User: The target is a CobW/HypB/UreG nucleotide-binding domain-containing protein from Eubacteriales.

Target sequence: MPKKDPIPVYIFTGFLESGKTRFIKEILADPGFTENERTALLLCEEGIEEYDEQELLRYGTALVPIESASRLTPNILKRVEQKYDPDRILIEYNGMWKLDDLTSVFPARWELYQIVTTVDASTFALYSANMGPMMFEHITTADLVVFNRCTDALKEMLYQKNIRAMNPRATIYLDDVDGNSEDYARNMPLPFDLNADIIDIGDEDYGLWYIDATGDPSKYDGKTIRFRAQVYVGGNVPSGSFVPGRFGMVCCADDVTFLGFLCRYPNAKDLKLRDWVRVTASVTVEALPQYRGEGPVLHAVEVVPADRPAEELVYFN

Starting minibinder: GYSREGKIKRMKVILMFLKKEVYFFFLNYINTEDPGDDGEKAFKSYQKALKKFLKALKAFQEFLKQ

Modelled complex:
């Protein structure tokens, strides 16, 4: 039986009145996106700004209300697919619903392409204080984050919060009320010398290096770095490779994540999981299927045993 | 009515979405092990996504010249 093409799914998250509806309307009105294609828009949360269903139909878009979380089932989603035969699916998700409850019930053809999170900058501090873990989840899962209603003071607050530490990979925009937009691509100051023959990355600097290399790997292309790390081997790590990394604590969620890049090393088979090593490696920027894009790849020049550090967790100062 | 900067951001977001579609349809094409009708359909879907991206990129480049 012939396999049908995947259906790209775009999920829009954020709290009620964070700007999801307006953002989606702007995207759907762009003929470069919607021209000659069918879109199904699943609406899981209704705010003050509403959709005009006749206008959506002119953009080839069918509006499909999902009134409660209990309606997120494989059968219901499959019926939507069959009824509308969409080329793409947009989901305006409820900001209070768990993302996993949605993605776990996707029909076979539905593939998550993008998660977009909108944040009202004027309420960010309030939500962070009162709904912190959920706000953190909205930001950390996103491929694109848009902070709207920014003033100069709110932009300064967002830079001081170091949003990049919450999500090292997302594109982040800061939009004001006058329709101006600013890219949150400001480079963080680095505590190490990129021009050194060997860039020594201290234990306290590992988190910052990881974020910077994830977000802008070209800075490190052709450079040699040296750092203390734990060894990860097994799972999906290719033969002749390992992942030297550190466990990092991500703020607001008390989550611990392993932070490392693929490292090619002929003697990787001699390394054991969770050994402590000091790695000296050159860096290339490579487009790999396992990265789903470009990323840093390490090529070990030297891997030697190292002592366990006094502070095993790294932080994103 | 958007500002110029706001319209540039919107066009960049569209390009980002379309570029990711090109990437995923390309991966779908190269991972299709059956070369028959499924392989031809997957290749045509990749070509469609690529044409959309290139058209949007051209429109964006023309807008920047204004």
């Amino acid at each position: 039986m012939p396999k049908k093409d995947p259906i790209p799914v775009y999920i829009f998250t954020g709290f009620l009145e964070s700007g999801k509806t307006r953002f989606i309307k702007e995207i759907l009105a762009d003929p470069g996106f919607t021209e000659n294609e069918r879109t199904a828009l699943l609406l899981c949360e209704e705010g003050i700004e509403e959709y005009d269903e006749q206008e959506l139909l002119r953009y080839g878009t069918a509006l499909v209300p999902i009134e409660s979380a209990s309606r997120l089932t494989p059968n219901i989603l499959k019926r939507v697919e069959q009824k509308y035969d969409p080329d793409r699916i947009l989901i305006e998700y409820n900001g209070m619903w768990k993302l996993d409850d949605l993605t776990s019930v996707f029909p076979a053809r539905w593939e998550l392409y993008q998660i977009v999170t909108t944040v009202d900058a004027s309420t960010f501090a309030l939500y962070s204080a009162n709904m912190g873990p959920m706000m953190f989840e909205h930001i950390t899962t996103a491929d694109l984050v848009v902070f709207n209603r920014c003033t100069d003071a709110l932009k300064e607050m967002l830079y001081q919060k170091n949003i990049r530490a919450m999500n090292p990979r997302a594109t982040i925009y800061l939009d004001d009320v006058d329709g101006n937009s600013e890219d949150y691509a400001r480079n963080m100051p680095l505590p190490f010398d990129l021009n050194a023959d060997i860039i020594d990355i201290g234990d306290e600097d590992y988190g910052l290096w990881y974020i910077d290399a994830t977000g802008d790997p070209s800075k490190y292309d052709g450079k040699t770095i040296r750092f203390r790390a734990q060894v990860y081997v097994g799972g999906n790590v290719p033969s002749g490779s390992f992942v030297p990394g550190r466990f990092g604590m991500v703020c607001c969620a008390d989550d611990v994540t392993f932070l490392g890049f693929l490292c090619r090393y002929p003697n990787a088979k001699d390394l054991k999981l969770r050994d402590w090593v000091r790695v000296t490696a050159s860096v290339t920027v490579e487009a790999l299927p396992q990265y789903r894009g470009e990323g840093p790849v390490l090529h070990a020049v030297e891997v030697v045993p190292a002592d366990r550090p006094a502070e095993e967790l790294v932080y994103f100062n | 009515g958007y500002s110029r900067e706001g319209k540039i951001k919107r066009m960049k977001v569209i390009l980002m979405f379309l570029k990711k579609e090109v990437y995923f349809f390309f991966l779908n094409y190269i991972n299709t092990e059956d070369p028959g009708d499924d392989g031809e359909k997957a290749f045509k879907s990749y070509q469609k996504a690529l044409k959309k991206f290139l058209k949007a990129l051209k429109a964006f480049q023309e807008f920047l010249k204004q």

Reply: All structures and binding effects here are predictions, which only experiments could confirm.

User: With the starting binder as the template, what do V13L, K20F and F24L do?

Reply: Binder Val13 rests against target Phe23 and Leu144. Lys20 and Phe24 meet target Tyr113, with Lys20 also hydrogen-bonding to its backbone and touching Gln114. The changes are predicted to be harmful. The variant cannot be placed reliably, so the cause is unclear.

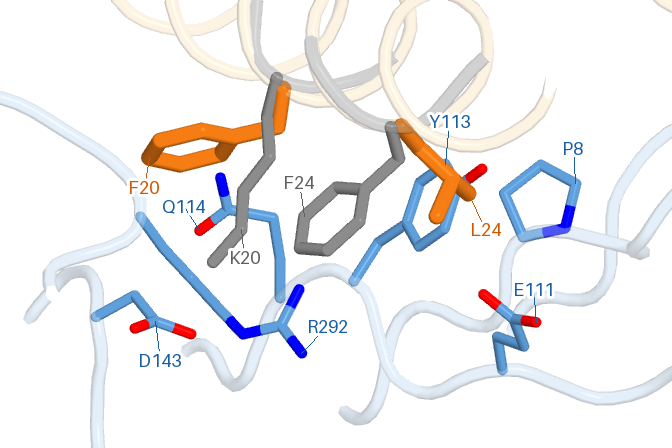
K20F and F24L on the template's pose near target Tyr113 and Gln114, with old side chains gray, new ones orange and target residues blue. Only one of the repeated predictions is pictured each time, with dashes for its possible hydrogen bonds; the text counts only contacts that most of the models share.

User: What about R10L?

Reply: Binder Arg10 lies against target Glu26. The modelled interface improves, and this variant becomes the template. Leu10 keeps that contact while the binder shifts, letting its Ser3 hydrogen-bond to target Asn180 and its Glu21 pair with target Arg88. These gains may outweigh binder Lys12 approaching the like-charged target Arg186.

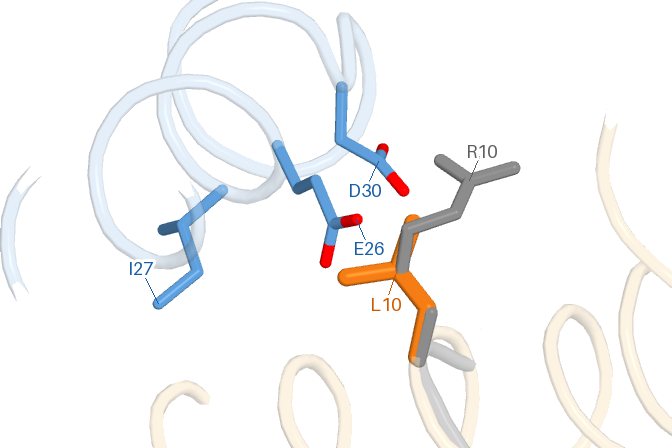
R10L near target Glu26, Ile27 and Asp30.

User: How does K52N fare?

Reply: Binder Lys52 forms a salt bridge with target Glu37 and hydrogen-bonds to the Phe33 backbone, though it sits near the positive Arg88. The change is predicted to destabilize the complex greatly and is dropped. No dependable pose emerges; perhaps this particular template relies on lysine's reach and charge.

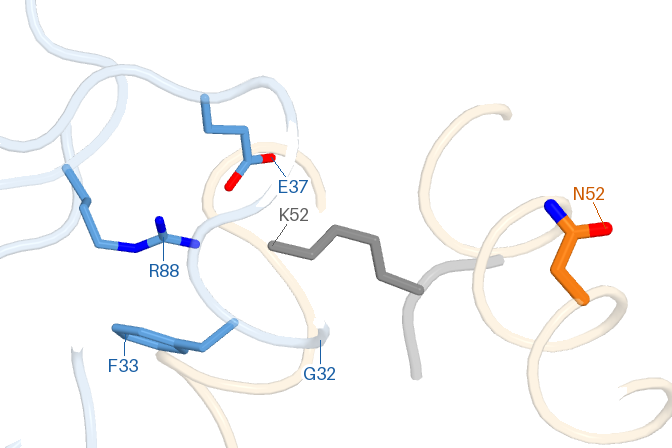
K52N on the template's pose near target Phe33, Glu37 and Arg88.

User: And T32S with G39N?

Reply: Neither binder residue has a steady target contact. The pair is predicted to be harmless but no better, so the template stays. The replacements also find no partner, and binder Lys20 loses its hydrogen bond to target Tyr113 at no apparent cost.

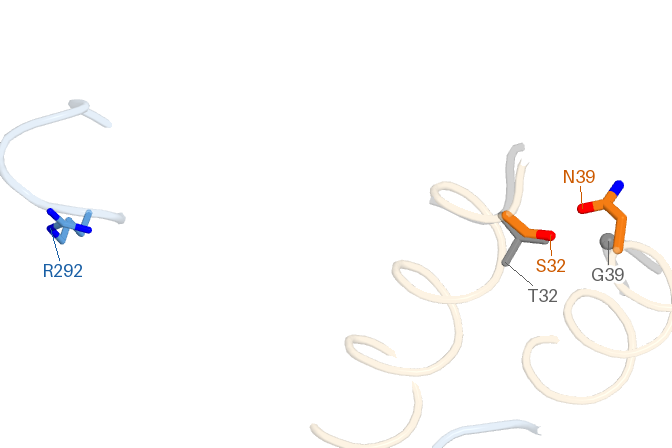
T32S and G39N, shown with target Arg292.

User: What happens with K7R and K41R?

Reply: Binder Lys7 has no lasting contact, and Lys41 only grazes target Lys3, Lys4 and Asp5. This variant is a better predicted binder and becomes the template. Arg41 hydrogen-bonds to the target's Lys3 backbone, leans on Lys4 and forms a salt bridge with Asp5, while binder Arg7 stays free. Arginine's multiple hydrogen-bond donors plausibly suit this loop, though neither change is tested alone.

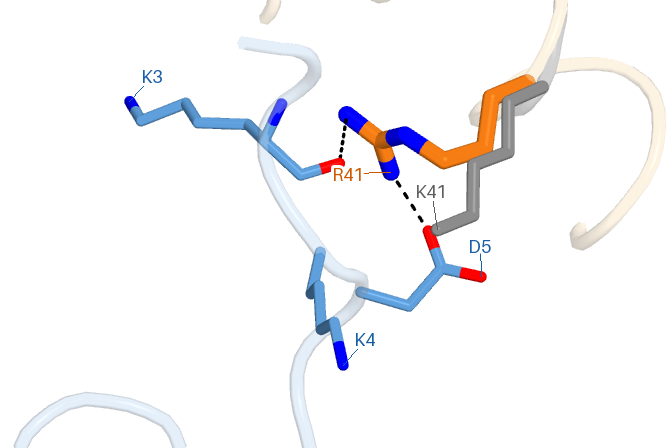
K41R beside target Lys3, Lys4 and Asp5.

User: What does F24M do?

Reply: Binder Phe24 sits against target Tyr113. Predicted binding is essentially unchanged, and the template keeps phenylalanine. Methionine reaches the same tyrosine, suggesting that an aromatic ring is unnecessary here.

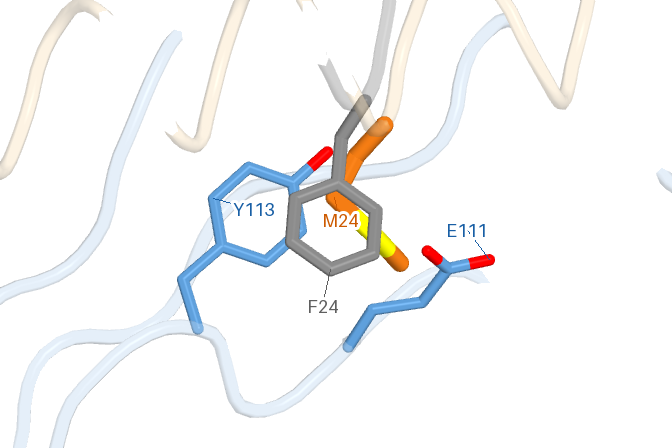
F24M near target Glu111 and Tyr113.

User: And M16N?

Reply: Binder Met16 contacts target Leu144. The change is predicted to weaken binding and is set aside. Asn16 merely brushes target Gln114, probably being too short and polar to cover the leucine.

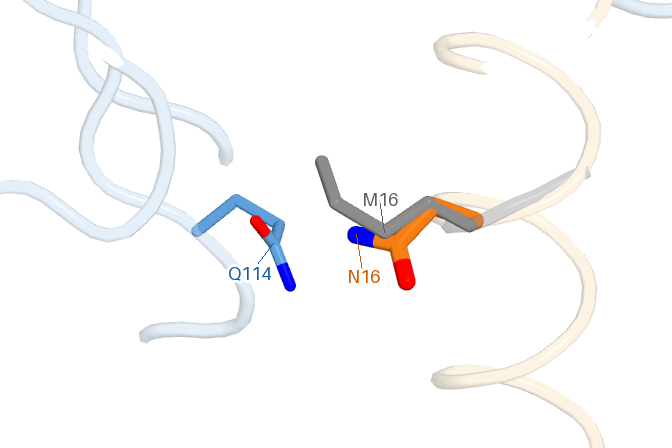
M16N near target Gln114.

User: How about A42N?

Reply: Binder Ala42 makes only glancing contact with target Asp5. The modelled interface deteriorates sharply, so alanine stays. Asn42 has no steady partner, and the binder shifts, separating its Lys20, Phe25 and Lys48 from their close packing with target Tyr113, Pro8 and Glu37, respectively, while gaining contacts elsewhere. The position may need a small residue, though its own contacts don't explain the loss.

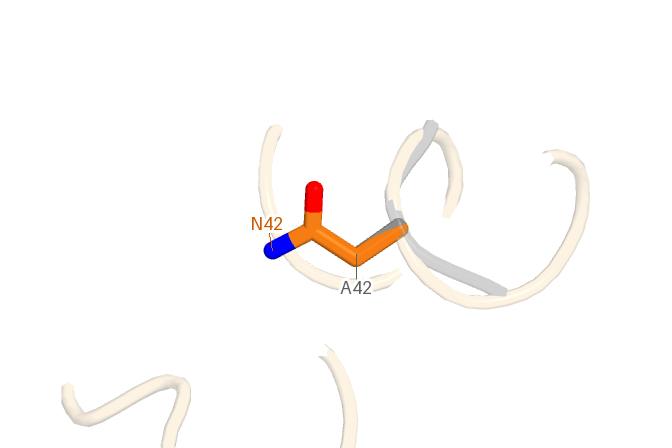
A42N, with no target residue close enough to draw.

User: What follows from K9I, I14R and S45K?

Reply: Binder Lys9 pairs with target Asp175 and lies along Tyr173 and Ser181. Binder Ile14 meets target Ile27, Asp30 and Phe33, and binder Ser45 hydrogen-bonds to target Asp5. This is a far poorer predicted binder and is discarded. Its placement is uncertain, but removing a salt bridge and putting charge into a largely hydrophobic patch could both contribute.

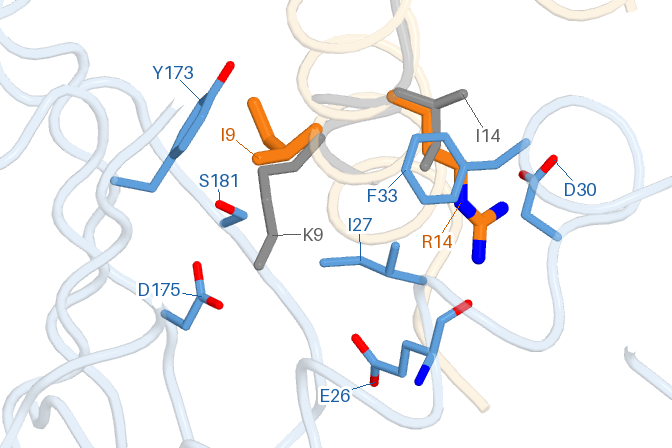
K9I and I14R on the template's pose near target Ile27, Phe33, Tyr173 and Asp175.

User: And L10Y, L18Y and S45H?

Reply: Binder Leu10 touches target Glu26, Leu18 skims target Gly32 and Phe33, and Ser45 bonds to target Asp5. The combination is predicted to be very harmful, leaving the template as it is. No reliable pose results. The bulkier rings may crowd the interface, but none can be singled out.

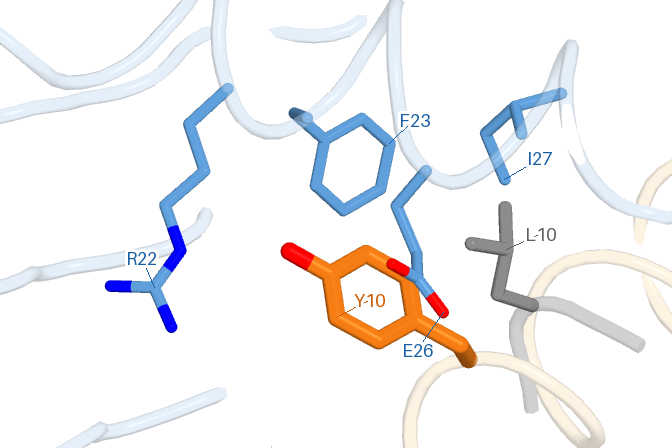
L10Y near target Arg22, Phe23, Glu26 and Ile27.

User: What about Y2L, F24M and K52N?

Reply: Binder Tyr2 now only grazes target Gly179, Phe24 meets target Tyr113, and Lys52 holds target Glu37 and the Phe33 backbone, near Arg88. Together the changes are predicted to strengthen binding greatly, and all enter the template.

In a shifted pose, Leu2 rests on target Glu26, Met24 retains target Tyr113, and Asn52 hydrogen-bonds to target Glu37 without bringing positive charge near Arg88. Binder Arg7 gains a salt bridge with target Asp30, and binder Phe17 reaches target Phe12. On its own, F24M is predicted to be neutral, and K52N very harmful in an earlier template. Asparagine's effect therefore seems to depend on the surrounding sequence, and Y2L cannot be credited separately.

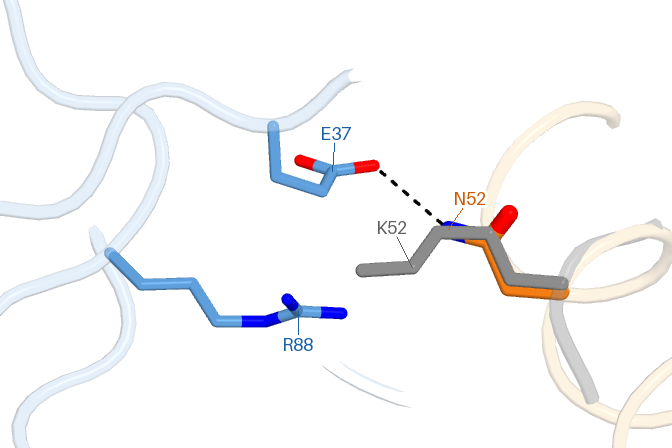
K52N beside target Glu37 and Arg88.

User: How do S3N, M24Y and R41D fare?

Reply: Binder Ser3 hydrogen-bonds to target Gly179 and Asn180, Met24 touches target Tyr113, and Arg41 engages the target's Lys3 backbone and Asp5. The modelled interface deteriorates, and the template stands. As the pose shifts, Asn3 keeps the Asn180 bond but loses those to Gly179, Tyr24 still meets Tyr113, and Asp41 hardly reaches Asp5. Lost hydrogen bonds and repulsion between the aspartates are plausible causes.

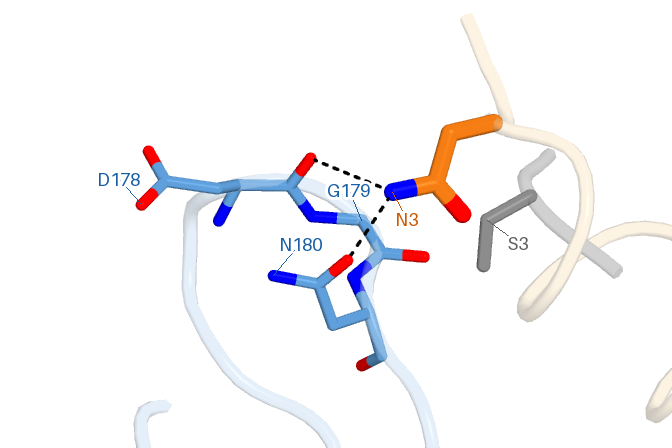
S3N near target Asp178, Gly179 and Asn180.

User: And E5G, G36D and R41D?

Reply: Binder Glu5 brushes target Asn180 and Ser181, Gly36 has no steady partner, and Arg41 holds target Lys3 and Asp5. These changes are predicted to destabilize the complex and are not kept. Binder Gly5 and Asp36 make little or no contact, and Asp41 again loses the backbone bond. R41D is a recurring suspect, although glycine could also loosen the binder's first helix.

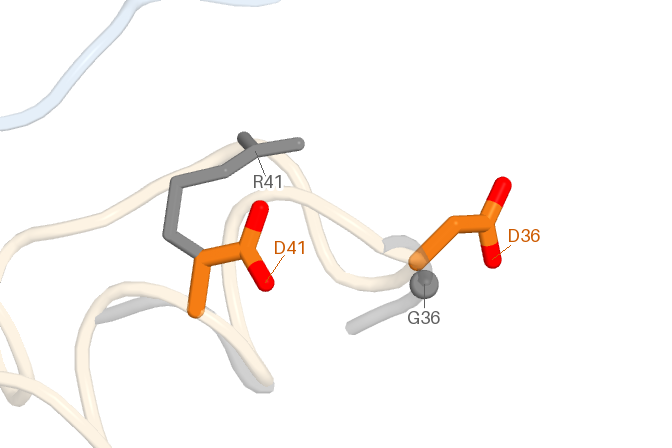
R41D and G36D, with no target residue near enough to show.

User: What do Y23A, F43Y and A56G do?

Reply: Binder Tyr23 rests against target Phe316, Phe43 has no stable target contact, and Ala56 skims target Gly32. The variant is a much poorer predicted binder and is dropped. Ala23 loses Phe316, while Tyr43 and Gly56 hold nothing on the target. The binder shifts, and its Phe17 loses target Phe12 and a hydrogen bond to Tyr10. Lost aromatic packing or a less stable second helix may be responsible.

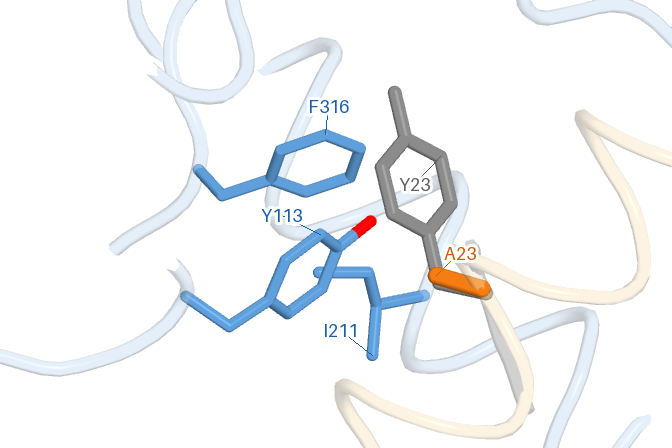
Y23A near target Tyr113, Ile211 and Phe316.

User: Which design is best overall?

Reply: The template carrying Y2L, K7R, R10L, F24M, K41R and K52N, a far better predicted binder than the start.

Its sequence: GLSREGRIKLMKVILMFLKKEVYMFFLNYINTEDPGDDGERAFKSYQKALKNFLKALKAFQEFLKQ

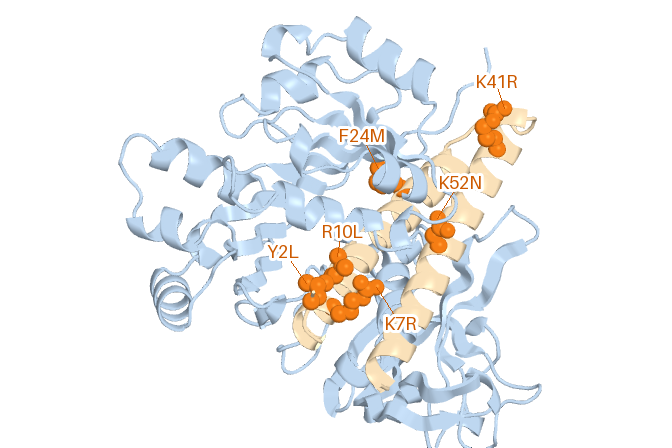
The final complex, with the target pale blue, the binder pale orange and side chains that differ from the start as orange spheres.

User: What does this target want from a binder?

Reply: The predictions favor a hydrophobic face on the binder's first helix, where Val13, Ile14, Met16 and Phe17 cover target Phe12, Phe23, Ile27, Phe33 and Leu144. They prefer leucine over arginine at binder position 10 and accept phenylalanine or methionine at 24. Binder Leu2 and Tyr23 extend the packing, though neither is tested alone.

Around that face, they favor complementary charges, with binder Arg7, Lys9, Glu21 and Arg41 facing target Asp30, Asp175, Arg88 and Asp5, respectively, and small hydrogen-bonding serines at binder positions 3 and 45. Asn52 is favored only in combination.

They disfavor asparagine at binder positions 16 and 42. Less certainly, because these changes come in groups, they also argue against aspartate at 41, charge at 14, bulk at 45 and removing the ring at 23.